# Side-chain changes in a minibinder against a DUF3883 protein

The target is a DUF3883 domain-containing protein from Actinomycetes, and the sequence used may be just one domain of it.

Target sequence: MLLALRRTLQTQTETRLDQLQRLIDVHLTDPVLVARIRVHAAADPATRDEIDSELLSMRLVAAMLRDERWQVEDVHTEGRGYDLDARRHSQVRHIEVKGVLGSAASDGVRMTGNEVLIATQHRKNYWLYVVDQCADGTGRLFGAYEDPATLFATDMTGDAIFRVPGSSLKNAPGSNL

The site is mostly helical. It spans the N-terminal region, the helix running through target V116 and T120, and a later stretch that leads through a loop to the strand residue F162. The binder has 65 residues in three helices.

Starting binder: SARDRLRLLAKVAINSMGFPKEGVEELVEWVEEVADEAEEEGDEDAEELVDEINDFFSQFLLAQQ

Modelled complex:
């Protein structure tokens, strides 16, 4: 009974997704849809300061994890959809690192649609690490969040870019404040 | 919850990838109706059913990129 229901659900979901894909294909010449896709692809590029703060933050998080006896590999250039792969005994963390120049409690963090997809796929193995106060080159761990797609699913806002609100980061399990 | 994640995936499909809003919302409503029926019949695994759909949905969306 349950196996048959699951197979029916899976088949019908695949059918509905195929129908949605065909609708997208029909709308390829729709100028409103094309403009919306182009806005998403050209979403706000990171500033030099934001790039520097993410590199600083990655180094800080990697060092902290190694101090906690994690084996840490930098995979940010490997197209996996996260920055660090940390392993300790049987535990795995696929880590996205976000660096905030000022206060994460005030500013929150941004996640792209692709980052949200990867987060939902990896579930409890996906971690969001937030480092803030990066503007002076010191940075501090603001929080480390297991399964952020679940934890912040109802809190995330935005259209092409999703934002985890600073109040959510402050109040959630994993906050260092 | 798995249903909260389903709705988040729906937002990504509509807002980030340009899928038709009404079609995506129909998919979400249908999945939630199936899950509600499973709960009413005492199936304790309704969350897992939604998560199986979430896995297929996210994989489908990733394949479109």
């Amino acid at each position: 009974m349950l196996l048959a229901l699951r197979r029916t659900l899976q088949t019908q979901t695949e059918t509905r997704l195929d129908q949605l894909q065909r609708l997208i294909d029909v709308h390829l010449t729709d100028p409103v849809l094309v403009a919306r896709i182009r806005v998403h692809a050209a979403a706000d590029p990171a500033t030099r300061d934001e790039i520097d703060s993410e590199l600083l933050s990655m180094r800080l998080v990697a060092a902290m994890l190694r101090d906690e006896r994690w084996q840490v590999e930098d995979v940010h250039t490997e197209g996996r959809g996260y920055d660090l792969d940390a392993r300790r005994h049987s535990q795995v963390r696929h880590i996205e690192v976000k660096g905030v120049l000022g206060s994460a409690a005030s500013d929150g963090v941004r996640m792209t649609g692709n980052e949200v997809l990867i987060a939902t796929q990896h579930r409890k193995n996906y971690w969001l690490y937030v480092v803030d106060q990066c503007a002076d080159g010191t940075g501090r761990l603001f929080g480390a969040y297991e399964d952020p797609a679940t934890l912040f699913a109802t809190d995330m806002t935005g259209d092409a870019i999703f934002r985890v609100p600073g109040s959510s980061l402050k109040n959630a399990p994993g906050s260092n404040l | 919850s798995a249903r909260d994640r389903l709705r988040l995936l729906a937002k990504v499909a509509i807002n980030s990838m340009g899928f038709p809003k009404e079609g995506v919302e129909e998919l979400v409503e249908w999945v939630e109706e199936v899950a509600d029926e499973a709960e009413e019949e005492g199936d304790e695994d309704a969350e897992e059913l939604v998560d199986e759909i979430n896995d297929f949905f996210s994989q489908f969306l990733l394949a479109q990129q």

All structures and effects on binding described here are computed by a prediction model, not measured in a laboratory. Each step alters the parent, meaning the best design so far, and is compared with it.

## Step 1: V12M

Binder V12, in helix 1, sits against target G113, V116 and F162. Methionine here is computed to be unfavorable, and the change is dropped. The model cannot place the variant with confidence, so its contacts are unknown. A long side chain may not fit where compact valine approaches the target helix so closely.

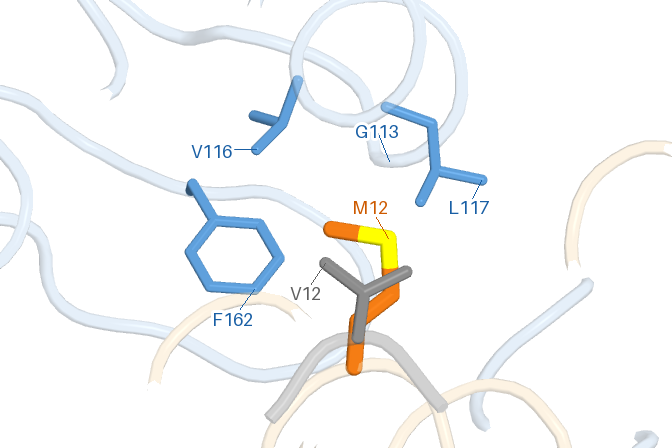
V12M beside target G113, V116, L117 and F162, with the old side chain gray, the new one orange and target residues blue. Each close-up shows one of several predicted models, with close polar atoms joined by dashes; some don't hold up in repeat predictions, and the text doesn't count them.

## Step 2: I53H

In helix 3, binder I53 only grazes target T13. The histidine variant is expected to bind about as well as the parent, which stays. H53 hydrogen-bonds to T13, and contacts appear elsewhere with target M1, L2 and Q121. These additions bring no clear gain, perhaps because the new bond merely replaces bonds to water.

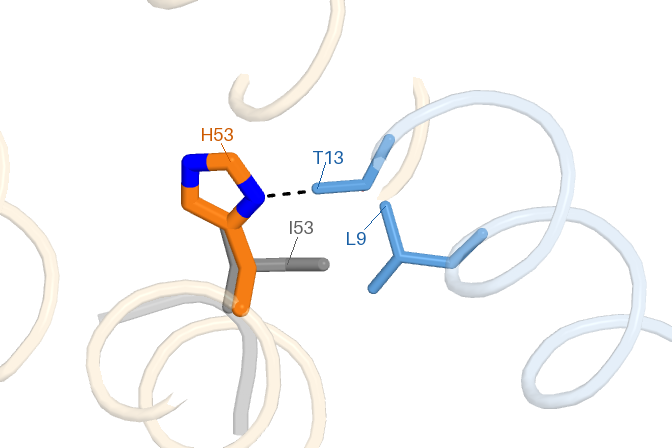
I53H near target L9 and T13.

## Step 3: L8F and Q64A

Binder L8, in helix 1, nestles among target V116, A149, A153, M156 and F162, while Q64, late in helix 3, brushes target Q21. The pair is computed to be unfavorable and is set aside. No reliable pose emerges. A rigid ring could crowd the hydrophobic pocket around position 8, but the effect of Q64A cannot be separated out.

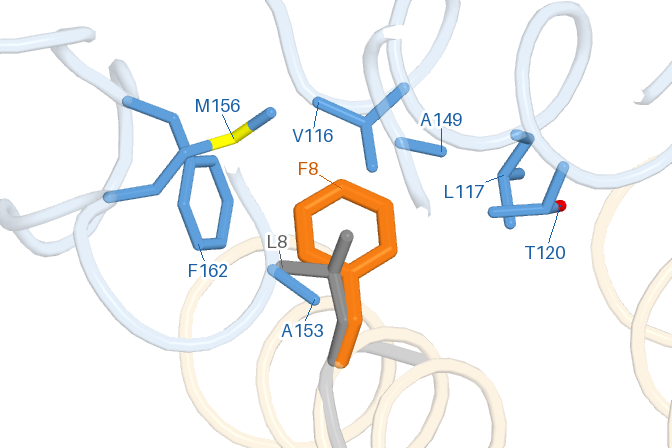
L8F, laid onto the parent's pose, among target residues including V116, A153, M156 and F162.

## Step 4: F19H and L62M

Binder F19, in the loop after helix 1, lies against target L20 and I24. Binder L62, in helix 3, meets target L117 and I118. This variant is expected to be a weaker binder, so the parent stands. Its placement is too uncertain to read. Histidine may be too polar for those aliphatic neighbors, though the more flexible methionine could also be responsible.

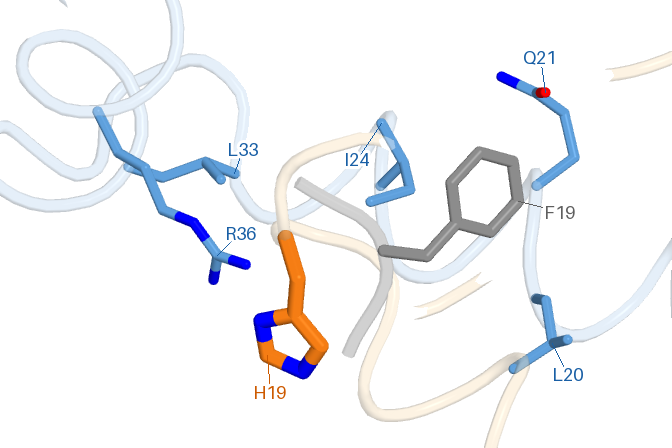
F19H, superimposed on the parent's pose, near target residues including L20, Q21 and I24.

## Step 5: F56R

Binder F56, midway along helix 3, rests on target Q10. Arginine is computed to be highly favorable, and the variant becomes the parent. R56 runs along target T13, E14 and L17 and forms a salt bridge with E14. It probably suits this mixed surface because its carbon stem supplies packing while its tip pairs with a charge that phenylalanine cannot satisfy.

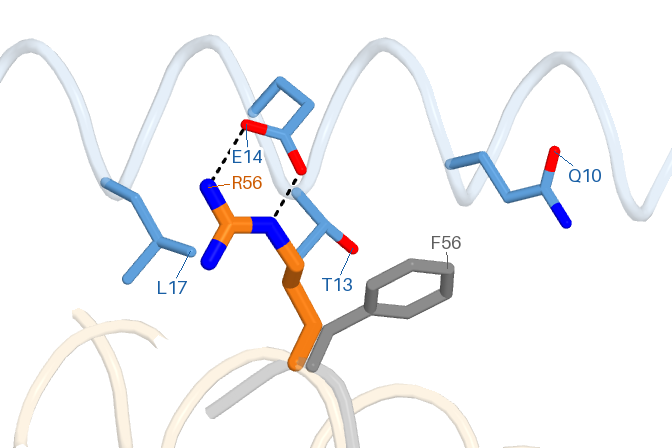
F56R with target Q10, T13, E14 and L17.

## Step 6: V34I

Binder V34, in helix 2, touches target L9. With isoleucine, the design is expected to be a much weaker binder and is not kept. The model no longer finds a dependable pose, so contacts offer no explanation. One extra carbon might overfill a tight space at the interface or between the binder's own helices.

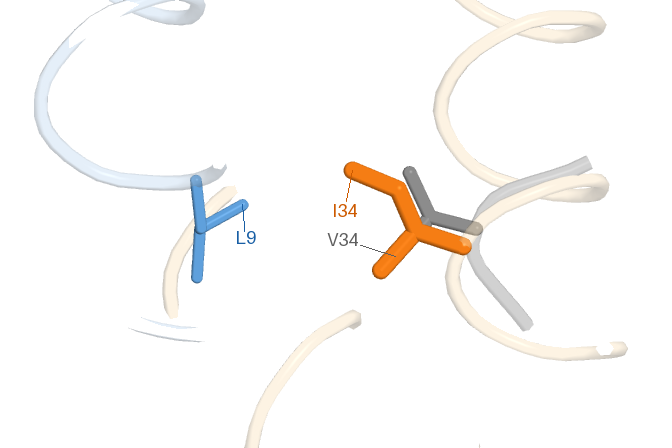
V34I next to target L9.

## Step 7: F19L and S58V

In the current parent, binder F19 contacts target I24 and L28. Binder S58, in helix 3, makes only glancing contact with target L117, T120 and Q121. Together the changes are computed to be strongly favorable, and both join R56 in the new parent.

V58 settles against the residues that serine skims, and L19 keeps the contact with I24. Elsewhere, binder N15 reaches target A160, D45 reaches target L2, and E52 lies against target R6. Better nonpolar filling at position 58 is a plausible reason for the gain, but neither change is tested alone.

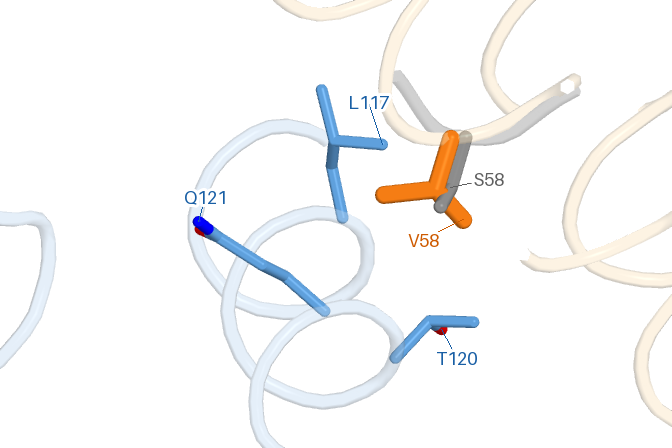
S58V against target L117, T120 and Q121.

## Step 8: L49S and F60E

Both positions are in helix 3, where binder L49 touches target R6 and L9 and binder F60 covers target L17, L20, Q21 and I24. The result is expected to be a far weaker binder and is discarded. S49 retains only L9, and E60 scarcely reaches Q21. A salt bridge appears between binder E26 and target R16, but it does not compensate. The likely cost is lost hydrophobic burial, which either change could contribute to.

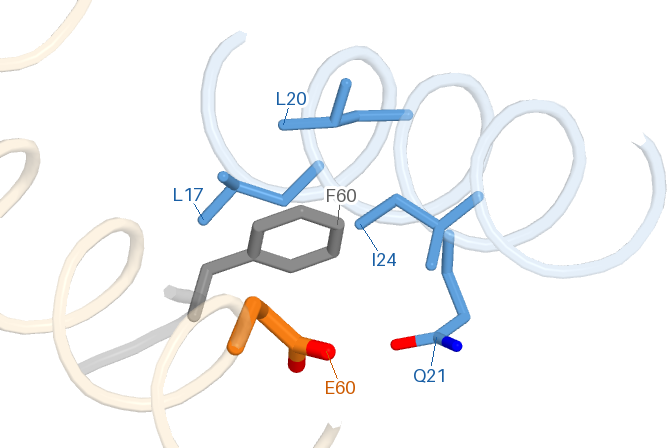
F60E facing target L17, L20, Q21 and I24.

## Step 9: L8K and W30H

Binder L8 occupies the pocket of target V116, A153, M156 and F162, and W30, in helix 2, lies across target Q12, T13 and R16. The combination is computed to be very unfavorable, leaving the parent in place.

K8 hydrogen-bonds to the backbone of A153 and M156 but loses V116. H30 bonds to Q12 and gives up T13 and R16. The salt bridge from binder E48 to target R6 also goes. The new polar bonds apparently cannot repay the lost packing, and putting a charge in a nonpolar pocket may add to the cost.

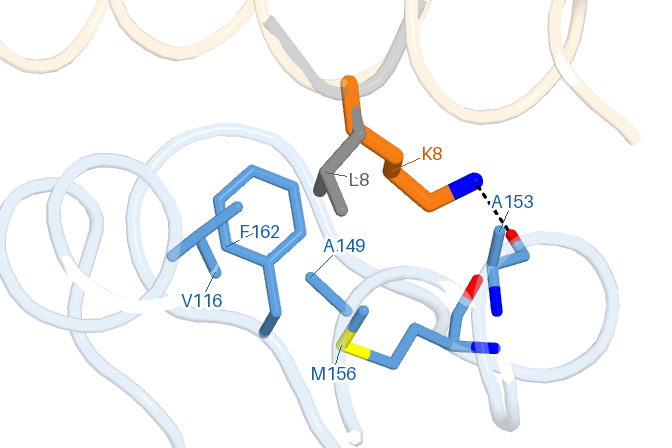
L8K among target V116, A149, A153, M156 and F162.

## Step 10: E52D and F60I

In helix 3, binder E52 forms a salt bridge with target R6, and F60 spans target L17, L20, Q21 and I24. Much weaker binding is expected from this pair, and neither change is retained. D52 has no stable target contact, while I60 keeps L17 and Q21 but loses L20 and I24. Each replacement preserves the general chemistry with less reach, which may explain the loss, although their shares are unknown.

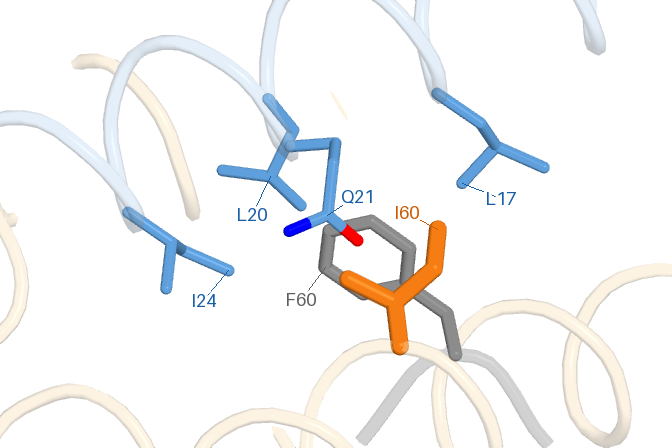
F60I with target L17, L20, Q21 and I24.

## Step 11: S16Y

Binder S16, at the end of helix 1, hydrogen-bonds to the backbone of target A160. Tyrosine is computed to be roughly neutral, and the parent keeps serine. Y16 instead leans on target G113 and N114, and binder N15 also loses touch with A160. The new packing seems to offset what is given up.

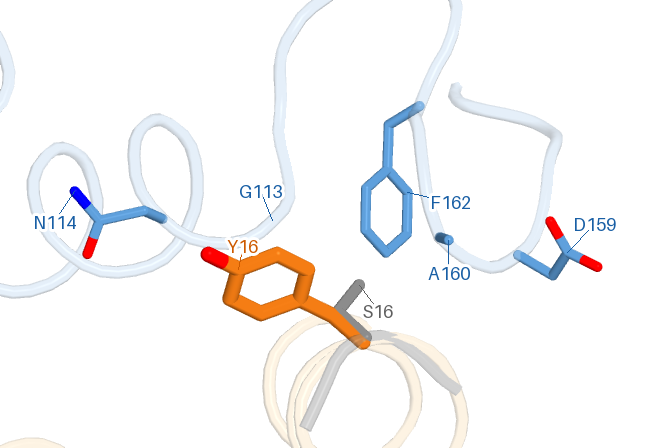
S16Y near target G113, N114, D159, A160 and F162.

## Step 12: L8I and I53H

Binder L8 contacts target V116, A153, M156 and F162, whereas I53 just skims target T13. The variant is expected to be a much weaker binder and is not carried forward. H53 again bonds to T13, but I8 touches only A153 and F162. Since I53H alone is about neutral in an earlier parent, suspicion falls on L8I. Isoleucine branches closer to the backbone and probably fills this pocket less well than leucine.

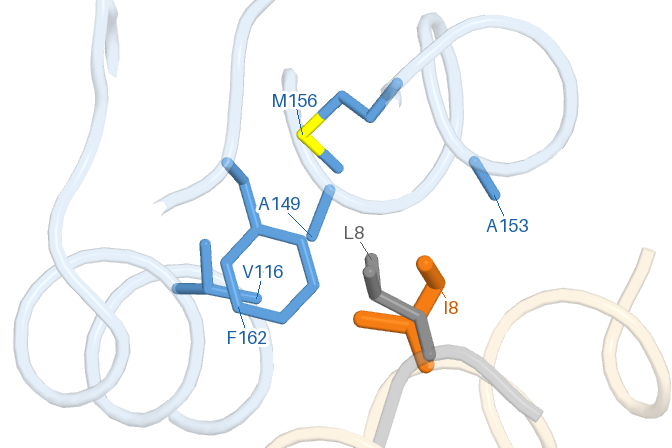
L8I in the pocket of target V116, A149, A153, M156 and F162.

## Step 13: L49M

Binder L49 lies against target R6 and L9. Methionine leaves predicted binding essentially unchanged, so leucine stays. M49 holds L9 and trades R6 for target M1, while binder D45 loses target L2. This position near the target's N-terminus appears to have room for another long hydrophobic side chain.

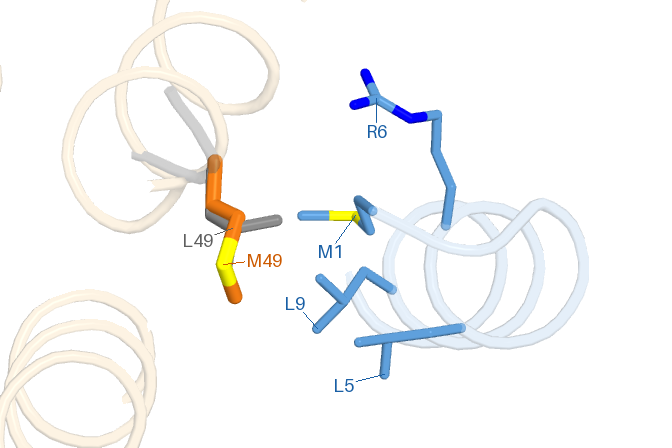
L49M beside target M1, L5, R6 and L9.

## Step 14: P20I and L49T

Binder P20, in the loop after helix 1, meets target L23, I24 and H27, and L49 meets target R6 and L9. These changes are computed to be highly unfavorable, and the parent is retained.

T49 keeps the same partners. I20 holds I24 but exchanges L23 and H27 for target L20, and nearby binder N15 and S16 both lose target A160. Removing proline's backbone constraint may rearrange the loop, though a cost from the smaller threonine cannot be excluded.

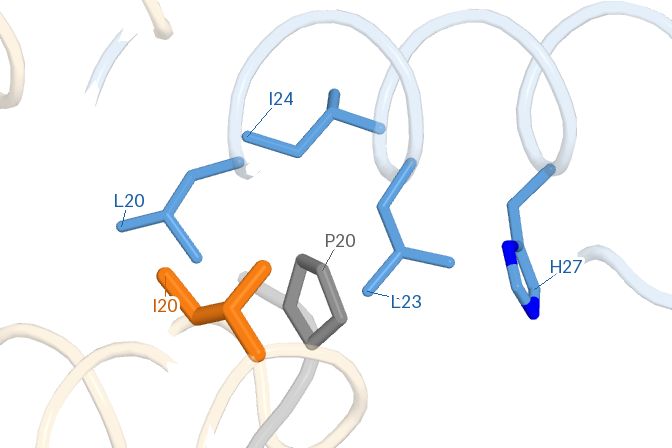
P20I with target L20, L23, I24 and H27.

## Step 15: F60L

Binder F60 spreads over target L17, L20, Q21 and I24. Leucine is expected to give a weaker binder, so phenylalanine remains. L60 reaches L17 and L20 but not Q21 or I24, and binder V24 loses target L20. This isolated change agrees with the variants carrying glutamate or isoleucine here, suggesting that the patch needs the breadth of the ring as well as its hydrophobicity.

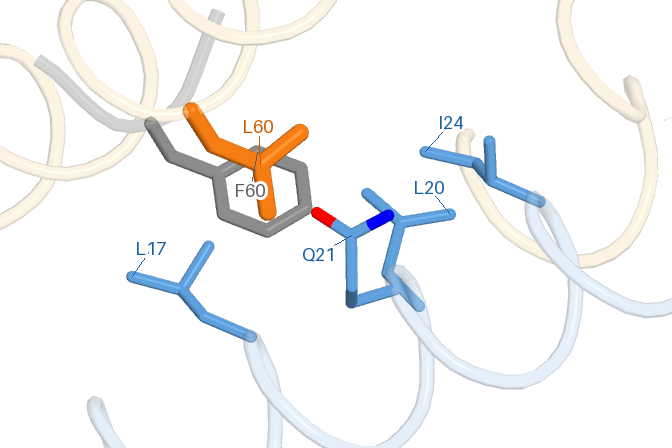
F60L against target L17, L20, Q21 and I24.

## Step 16: W30F

Binder W30 lies along target Q12, T13 and R16. Phenylalanine is computed to be strongly unfavorable and is not adopted. F30 sits farther along the target helix, against R16, Q19, L20 and L23, and binder R56 loses target T13. This suggests a shifted pose. The large indole may hold the binder in register, since neither phenylalanine nor histidine preserves its contacts.

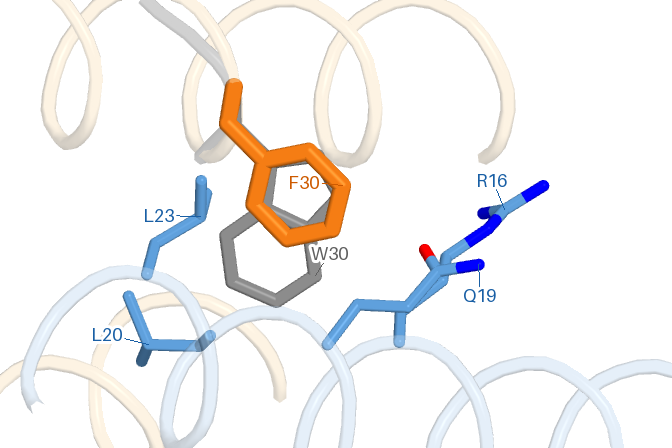
W30F near target R16, Q19, L20 and L23, with the old binder laid onto the new pose.

## The final design

The best design comes from step 7 and carries F19L, F56R and S58V. It is expected to be a much stronger binder than the start, and its interface is predicted with confidence.

Final binder: SARDRLRLLAKVAINSMGLPKEGVEELVEWVEEVADEAEEEGDEDAEELVDEINDRFVQFLLAQQ

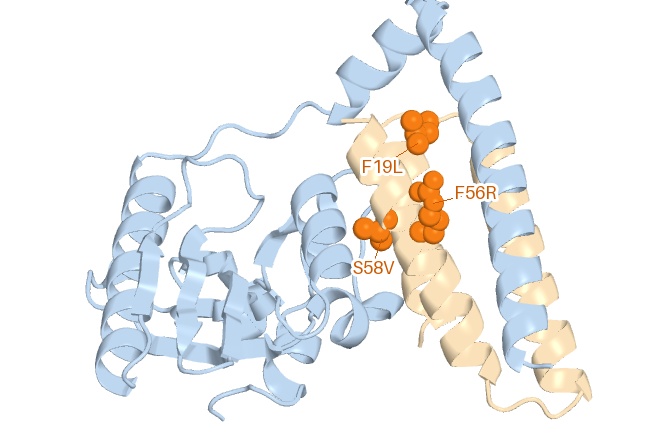
The final complex, with the target pale blue, the binder pale orange and the side chains that differ from the start as orange spheres.

## What the predictions favor

Along the target's N-terminal helix, the predictions favor arginine at binder position 56 to pair with target E14, and the broad rings of binder W30 and F60, over target Q12 to R16 and L17 to I24 respectively. Binder E48 and E52 meet target R6, and E52 appears to need its full length. Valine is preferred to isoleucine at binder position 34, while position 49 accepts leucine or methionine.

Across the rest of the site, they favor closely fitting nonpolar side chains: binder L8 in the pocket by target M156 and F162, V12 beside target G113, and V58 against target L117 and T120, accompanied by L19 and P20 in the binder's loop. Support for positions 8, 19, 20, 52 and 58 comes from paired changes and is less certain.

The predictions argue against enlarging binder V12 or V34, shrinking W30 or F60, and trading hydrophobic packing for polar bonds. An added contact is not enough in itself, as the neutral results at binder positions 16 and 53 show.